The target is the host attachment protein from Rhodobacterales.

Target sequence: MVKLRKGAWIVVADGNKALLLRNLVEYPAPSFEVIAEQMPTVGADDLKPTDQSGRRADGGPNQKSAVAEPNWQQDARDRFAAELADLLYKRALKGAYDSLVLVASPKVLGALRPALHQEVARRVVAEIPKDLTNHPVPKLETLIKAEMDAM

Starting binder sequence: DWDRNEKVVDRYAEKLKEKFGNHPLFKKAEDLFFIAFRIVYNILEKLPLSSDEKEKIIDKALEKVYELLKKILEELENQ

In silico complex, binder last:
């Protein structure tokens, strides 16, 4: 079981936004305040080809298929992950948090984990591989407590 | 207390970015500035000081760190 400490930061993210929360009280009953809502500098829609005709032969035929995941979606996710990692790094240097919980889908976690500076990574106490971005804060308190209690 | 002192450090960090944002060492200087803040804040948190006293000391300390970094970056620019 990993206990959510007072002052811990919680990042709840998908590919298009991240909600940064801070836990105000010691275990067992979390109370979160919203620190910030982070959005990508360049939105995924801005990277999307206008009509799938961005087929100028830059990368060959596989660039057009998009059978698994389009390159622009992966690029957007990676860019946002890098932006979020940089924010978390600067805040770690300032001493804003000593422990960090990451809450995002497996794909978003997979982009975020390698982008984290070592100073951030060593503060990560838990990863919750679920996209919970569409929940209000009181629901997030309940859901995240339940996930961490099960660990 | 954290939040009010974070506003102070962010004001100086923005000042550094405005003047030296294109300097090749800007990111390292910014990192050092944030580390200096954390050290001073953590020391003061252990002392029996009011929030106003802590903020005044932090502001003064950060001003001195800013001026030192400014001099260093300016000297390195001139080679």
């Amino acid at each position: 079981m990993v206990k959510l400490r007072k002052g811990a930061w919680i990042v709840v993210a998908d590919g298009n936004k991240a909600l940064l929360l801070r836990n105000l009280v010691e275990y067992p009953a979390p109370s979160f305040e919203v620190i910030a809502e982070q959005m990508p500098t360049v939105g995924a829609d801005d990277l999307k080809p206008t009509d799938q005709s961005g087929r100028r032969a830059d990368g060959g035929p596989n660039q057009k298929s998009a059978v698994a995941e389009p390159n622009w979606q992966q690029d957007a996710r990676d860019r946002f992950a890098a932006e979020l990692a940089d924010l978390l790094y600067k805040r770690a240097l300032k001493g804003a948090y000593d422990s960090l919980v990451l809450v995002a889908s497996p794909k978003v976690l997979g982009a975020l984990r390698p982008a984290l500076h070592q100073e951030v990574a060593r503060r990560v106490v838990a990863e919750i591989p679920k996209d919970l971005t569409n929940h209000p804060v009181p629901k997030l308190e309940t859901l995240i407590k339940a996930e961490m209690d099960a660990m | 207390d954290w939040d009010r002192n974070e506003k102070v450090v962010d004001r100086y960090a923005e000042k550094l970015k405005e003047k030296f944002g294109n300097h090749p060492l800007f990111k390292k200087a910014e990192d050092l500035f944030f580390i200096a803040f954390r050290i001073v804040y953590n020391i003061l948190e252990k002392l029996p000081l009011s929030s106003d006293e802590k903020e005044k000391i932090i502001d003064k300390a950060l001003e001195k760190v800013y001026e030192l970094l400014k001099k260093i970056l300016e000297e390195l620019e001139n080679q």

All structures and changes in binding described here come from computation, not from measurement.

## Design 1: position 1

Changing D to S at binder position 1 is expected to make little difference. Neither side chain keeps hold of the target from this loop at the start of the chain, although binder R38 picks up a contact with target L93. The starting sequence remains the working design.

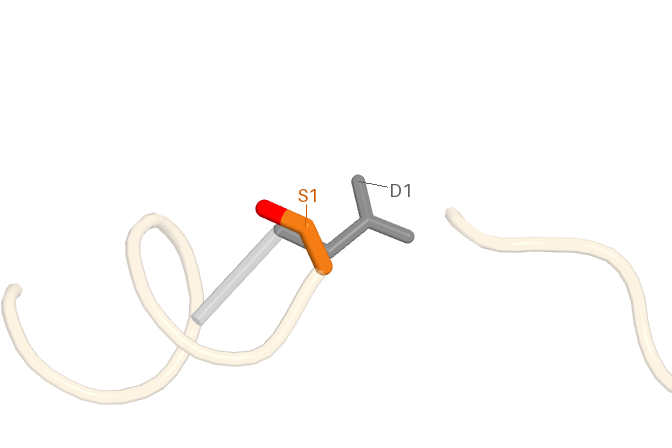
D to S at position 1, with no target residue near enough to draw; close-ups show old side chains in gray, new ones in orange and target residues in blue. Dashes in these pictures mark polar contacts in a single prediction; the discussion ignores those that don't recur across predictions.

## Design 2: positions 6, 30 and 34

With E to D at position 6, E to Y at 30 and F to D at 34, the binder ranks far worse and cannot be placed reliably on the target. In the working design, E6 on helix 1 forms salt bridges with target R91 and K94. On helix 2, E30 pairs with target K90, and F34 lies against target K90, L93 and K94. Shortening one acid, removing another and putting a charge in place of a ring could each contribute.

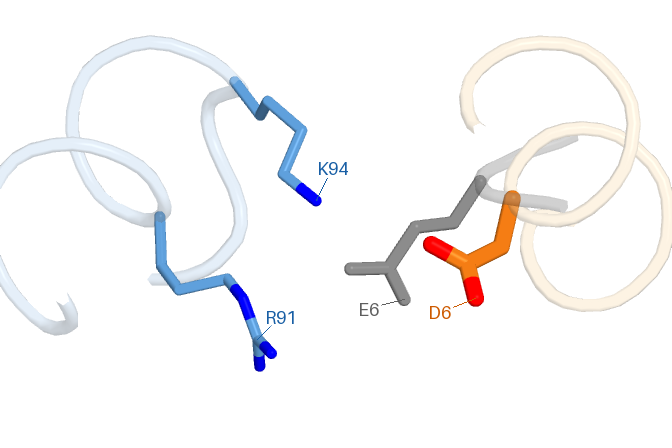
E to D at position 6, overlaid on the earlier pose, with target R91 and K94.

## Design 3: position 34

On its own, F to L at position 34 is expected to reduce affinity sharply, and no dependable binding mode emerges. Leucine is still hydrophobic, so that property alone seems insufficient. The broad, flat ring of F34 probably covers target L93 and the hydrocarbon stems of K90 and K94 in a way a smaller, branched side chain cannot.

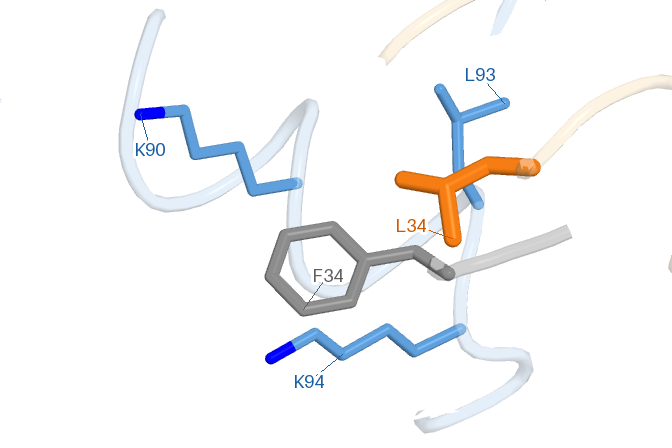
F to L at position 34, with target K90, L93 and K94.

## Design 4: positions 3, 34 and 38

D to E at position 3, F to E at 34 and R to M at 38 give a much poorer predicted binder, whose position on the target is uncertain. Beforehand, binder D3 only grazes target R22, while R38 rests on target K94 and G95, near the positive R123. Losing the F34 ring could be enough to explain the result, given design 3, so little is learned about the other changes.

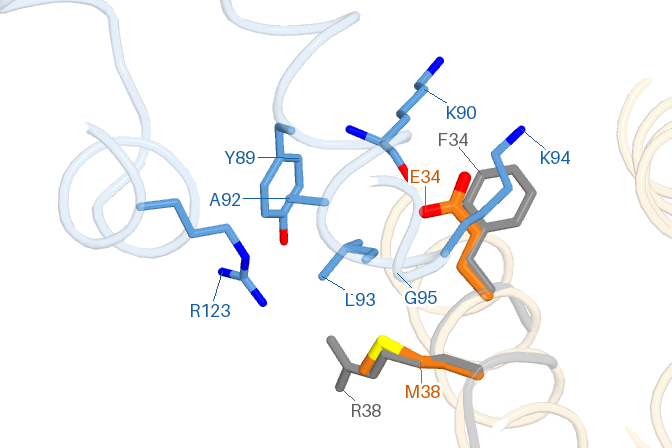
R to M at position 38 and F to E at 34, overlaid on the earlier pose, with target residues including K90, L93, K94 and R123.

## Design 5: position 2

Changing W to F at position 2 is expected to enhance affinity greatly. Both rings sit against target K94 and the loop residues G95 and A96, so the contacts do not explain the gain. The smaller phenyl ring may simply fit this end of the target helix more closely. This becomes the working design.

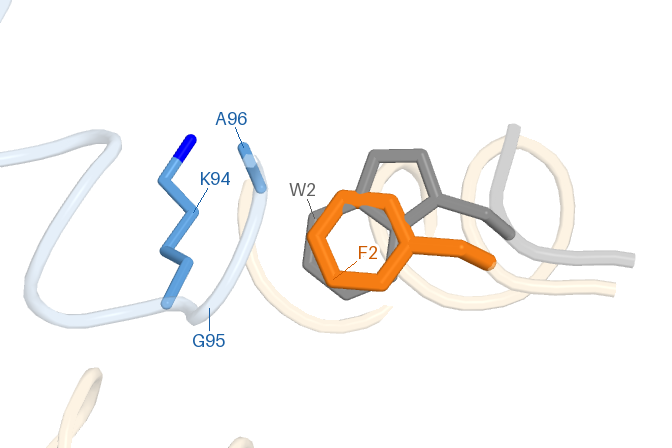
W to F at position 2, with target K94, G95 and A96.

## Design 6: positions 6, 30 and 34

The combination of E to Y at position 6, E to Q at 30 and F to I at 34 underperforms badly in silico, with no trustworthy complex. Tyrosine cannot replace the salt bridges from E6 to target R91 and K94, and isoleucine lacks the ring of F34. E30 only brushes target K90 in the working design, making it a less likely cause, though none of the changes is isolated.

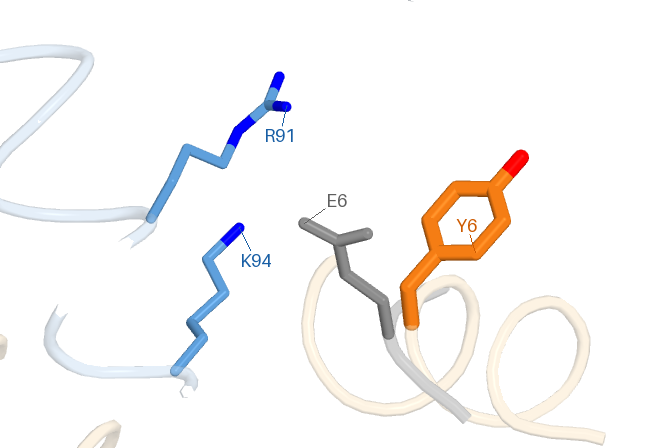
E to Y at position 6, overlaid on the earlier pose, with target R91 and K94.

## Design 7: positions 19, 20 and 38

After K to E at position 19, F to Y at 20 and R to G at 38, the binder ranks about level with the working design, which is retained. Positions 19 and 20 on helix 1 stay clear of the target. Glycine gives up most of R38's packing against target L93, K94 and G95, but also takes a positive charge away from target R123, and these effects may cancel. Elsewhere, binder E6 gains packing against target R91, while binder K27 comes near the like-charged target K90.

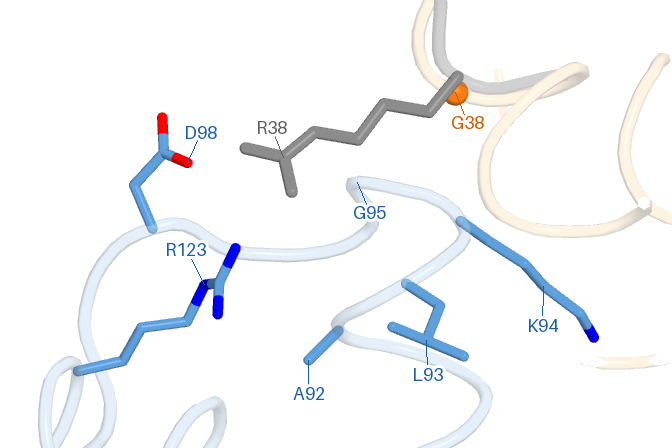
R to G at position 38, with target residues including L93, K94, G95 and R123.

## Design 8: position 38

R to D at position 38 is expected to hurt severely, leaving the binder without a convincing placement. An acid might seem a natural partner for target R123, and the result with glycine suggests that arginine itself is dispensable. Aspartate may instead be costly because it holds a negative charge close to the nonpolar surface and backbone of target L93 to G95.

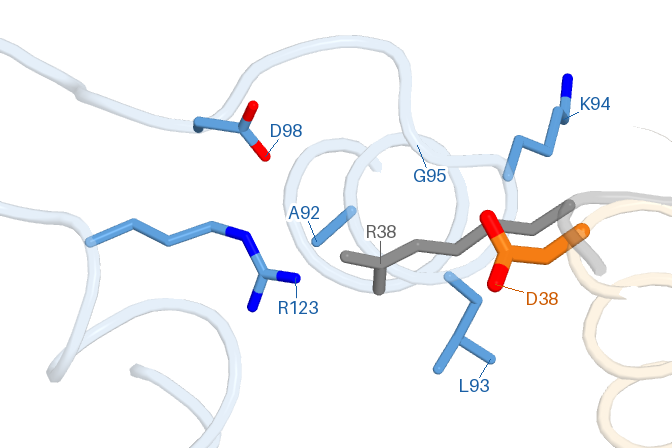
R to D at position 38, overlaid on the earlier pose, with target L93, K94, G95, D98 and R123 among those drawn.

## Design 9: positions 3, 15 and 38

Together, D to E at position 3, K to E at 15 and R to G at 38 outperform the working design in silico. Like D3 in the working design, E3 forms a salt bridge with target R22, but it avoids the nearby negative charge of target E33. G38 again removes a positive charge near target R123, and position 15 makes no lasting contact. Binder E6 adds packing against target R91, while F2 loses touch with G95.

Relief of like-charge repulsion is a plausible reason, but no single change can be credited. All three are carried forward.

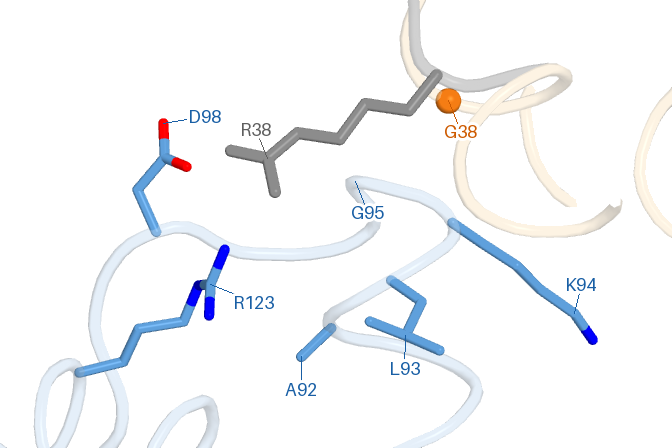
R to G at position 38, with target residues including L93, K94, G95 and R123.

## Design 10: positions 36, 59 and 73

A to S at position 36, D to F at 59 and L to I at 73 make a poorer predicted binder. None of these sites, on helices 2 and 3, engages the target before or after, and binder F2 even regains contact with target G95. The cause may lie in the binder's own fold, since serine and isoleucine favor helices less than the residues they replace.

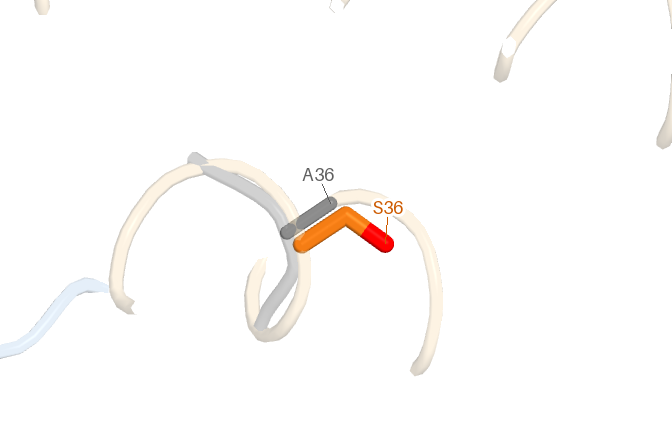
A to S at position 36, with no target residue close enough to draw.

## Design 11: positions 5, 59 and 71

A design carrying N to R at position 5, D to F at 59 and K to E at 71 ranks far worse. Old and new residues alike lack stable target contacts, so the interface offers no explanation. F59 is shared with design 10, which makes it suspect, but it is never tested alone.

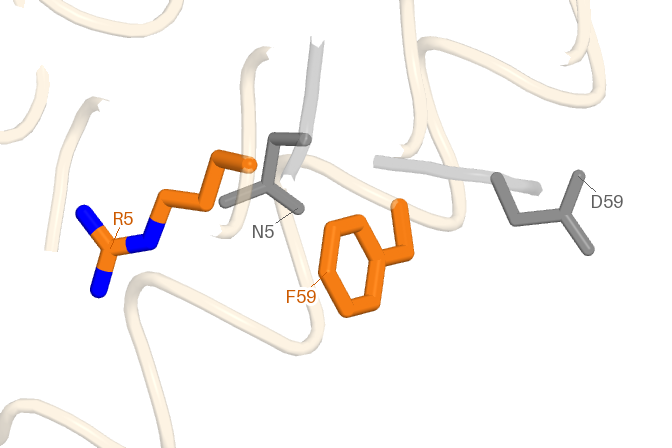
N to R at position 5 and D to F at 59, with no target residue in drawing range.

## Design 12: positions 23, 24 and 66

H to N at position 23, P to S at 24 and Y to F at 66 are jointly expected to reduce affinity. None holds a contact with the target, and the only difference at the interface is binder F2 meeting target G95 again. Positions 23 and 24 lie in the loop between helices 1 and 2, where losing proline might loosen the arrangement of the binding helices.

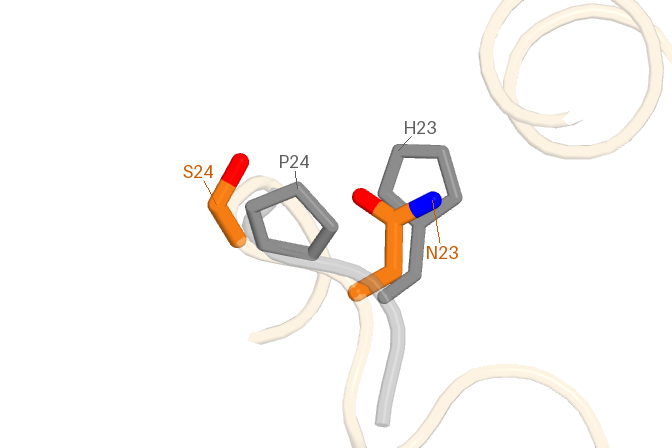
H to N at position 23 and P to S at 24, with no target residue near enough to show.

## Design 13: position 2

With F to M at position 2, the binder underperforms by a wide margin in silico, and its docking becomes uncertain. F2 lies against target K94 and A96, and flexible methionine may be unable to present the same flat surface. Taken with design 5, this suggests that the site prefers a compact aromatic ring.

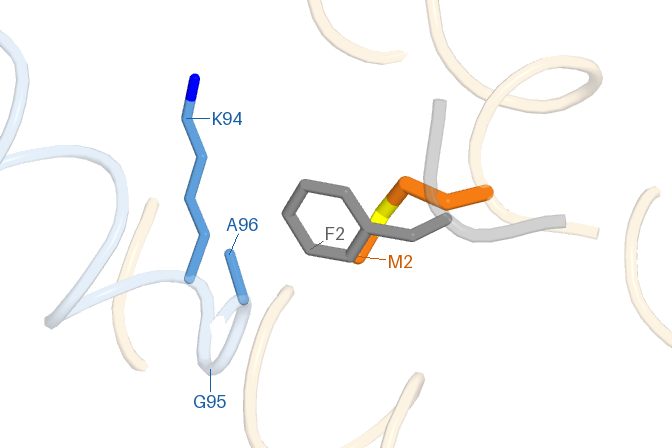
F to M at position 2, overlaid on the earlier pose, with target K94, G95 and A96.

## Design 14: positions 1, 64 and 66

D to S at position 1, K to P at 64 and Y to F at 66 give a better predicted binder, which becomes the working design. No site contacts the target consistently before or after, so the gain is unexplained. S1 alone made little difference earlier, and F66 appeared in a design that ranked worse. That does not establish P64 as the cause, particularly as proline usually disrupts a helix such as helix 3.

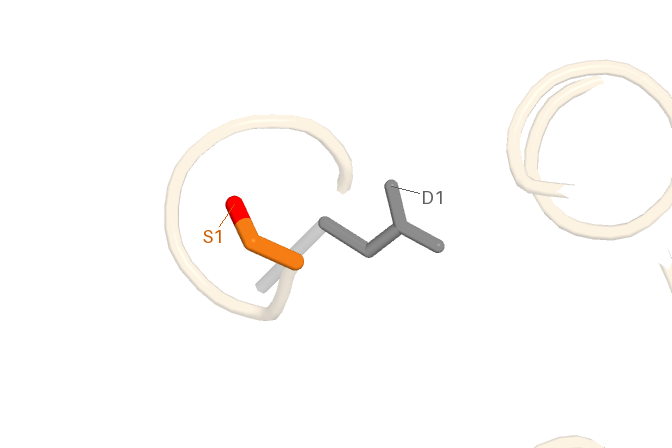
D to S at position 1, with no target residue close enough to draw.

## Design 15: positions 6, 34 and 37

Changing E to A at position 6, F to R at 34 and F to M at 37 is expected to hurt greatly, and no reliable complex results. All three original residues touch target K94. Alanine cannot make E6's salt bridges, methionine replaces the F37 ring, and arginine brings a positive charge to where F34 meets target K90 and K94. Any of these could matter.

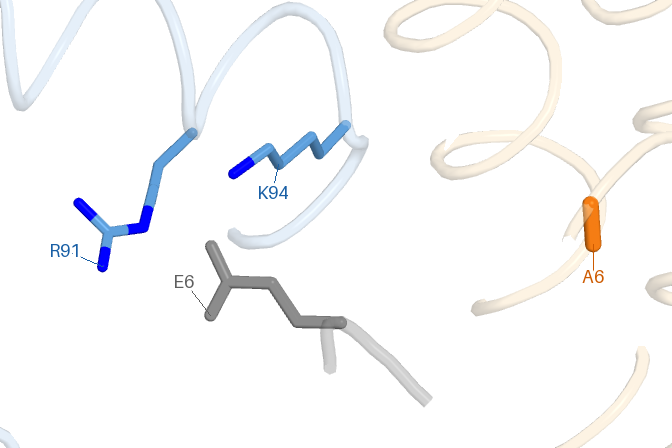
E to A at position 6, overlaid on the earlier pose, with target R91 and K94.

## Design 16: positions 30, 37 and 42

E to A at position 30, F to I at 37 and N to T at 42 rank much worse together, with the binder's placement unresolved. In the working design, E30 and N42 only skim target K90 and G95, respectively, whereas F37 presses against K94. Losing that ring is the likeliest cause, although isoleucine and threonine might also weaken helix 2.

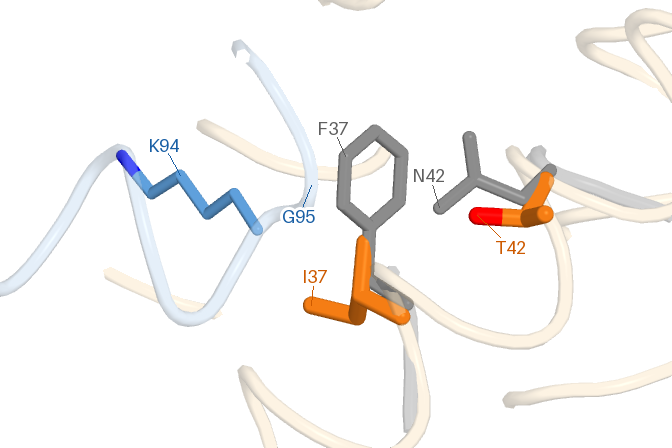
F to I at position 37 and N to T at 42, overlaid on the earlier pose, with target K94 and G95.

## Overall result

Design 14 is the best overall, ranking far better than the start, with a confidently modelled interface. It carries S1, F2, E3, E15, G38, P64 and F66.

Final binder sequence: SFERNEKVVDRYAEELKEKFGNHPLFKKAEDLFFIAFGIVYNILEKLPLSSDEKEKIIDKALEPVFELLKKILEELENQ

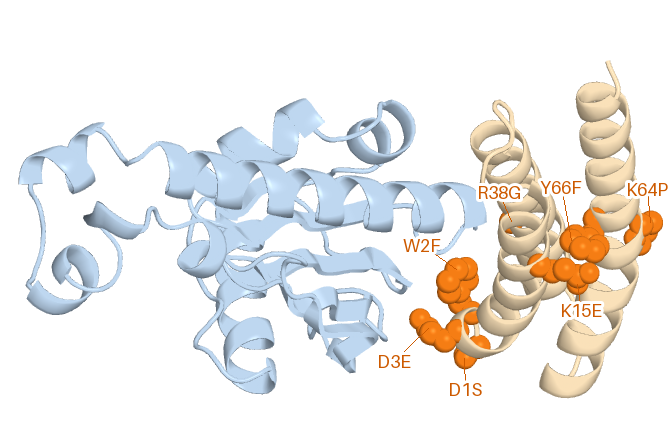
The final complex, with the target in pale blue, the binder in pale orange and side chains that differ from the start as orange spheres.

## What the target wants

The predictions favor a binder that surrounds target K94 with rings and acids. Binder F2, F34 and F37 pack against this lysine, while E6 and D10 pair with its charge. E6 also bridges to target R91, and E3 to R22. Alongside them, binder D31 hydrogen-bonds to target Y89, and D31, F34 and I35 cover L93.

Single changes give the clearest support for phenylalanine at positions 2 and 34. The case for E6 and F37 comes from combined changes, and D10, D31 and I35 are supported only by their modelled contacts. Position 38 appears to tolerate glycine.

The predictions argue against aspartate at 38, nonaromatic replacements for the interface rings and, more tentatively, like charges near target E33 or R123. Positions away from the interface also call for care, since changes there move predicted binding in both directions.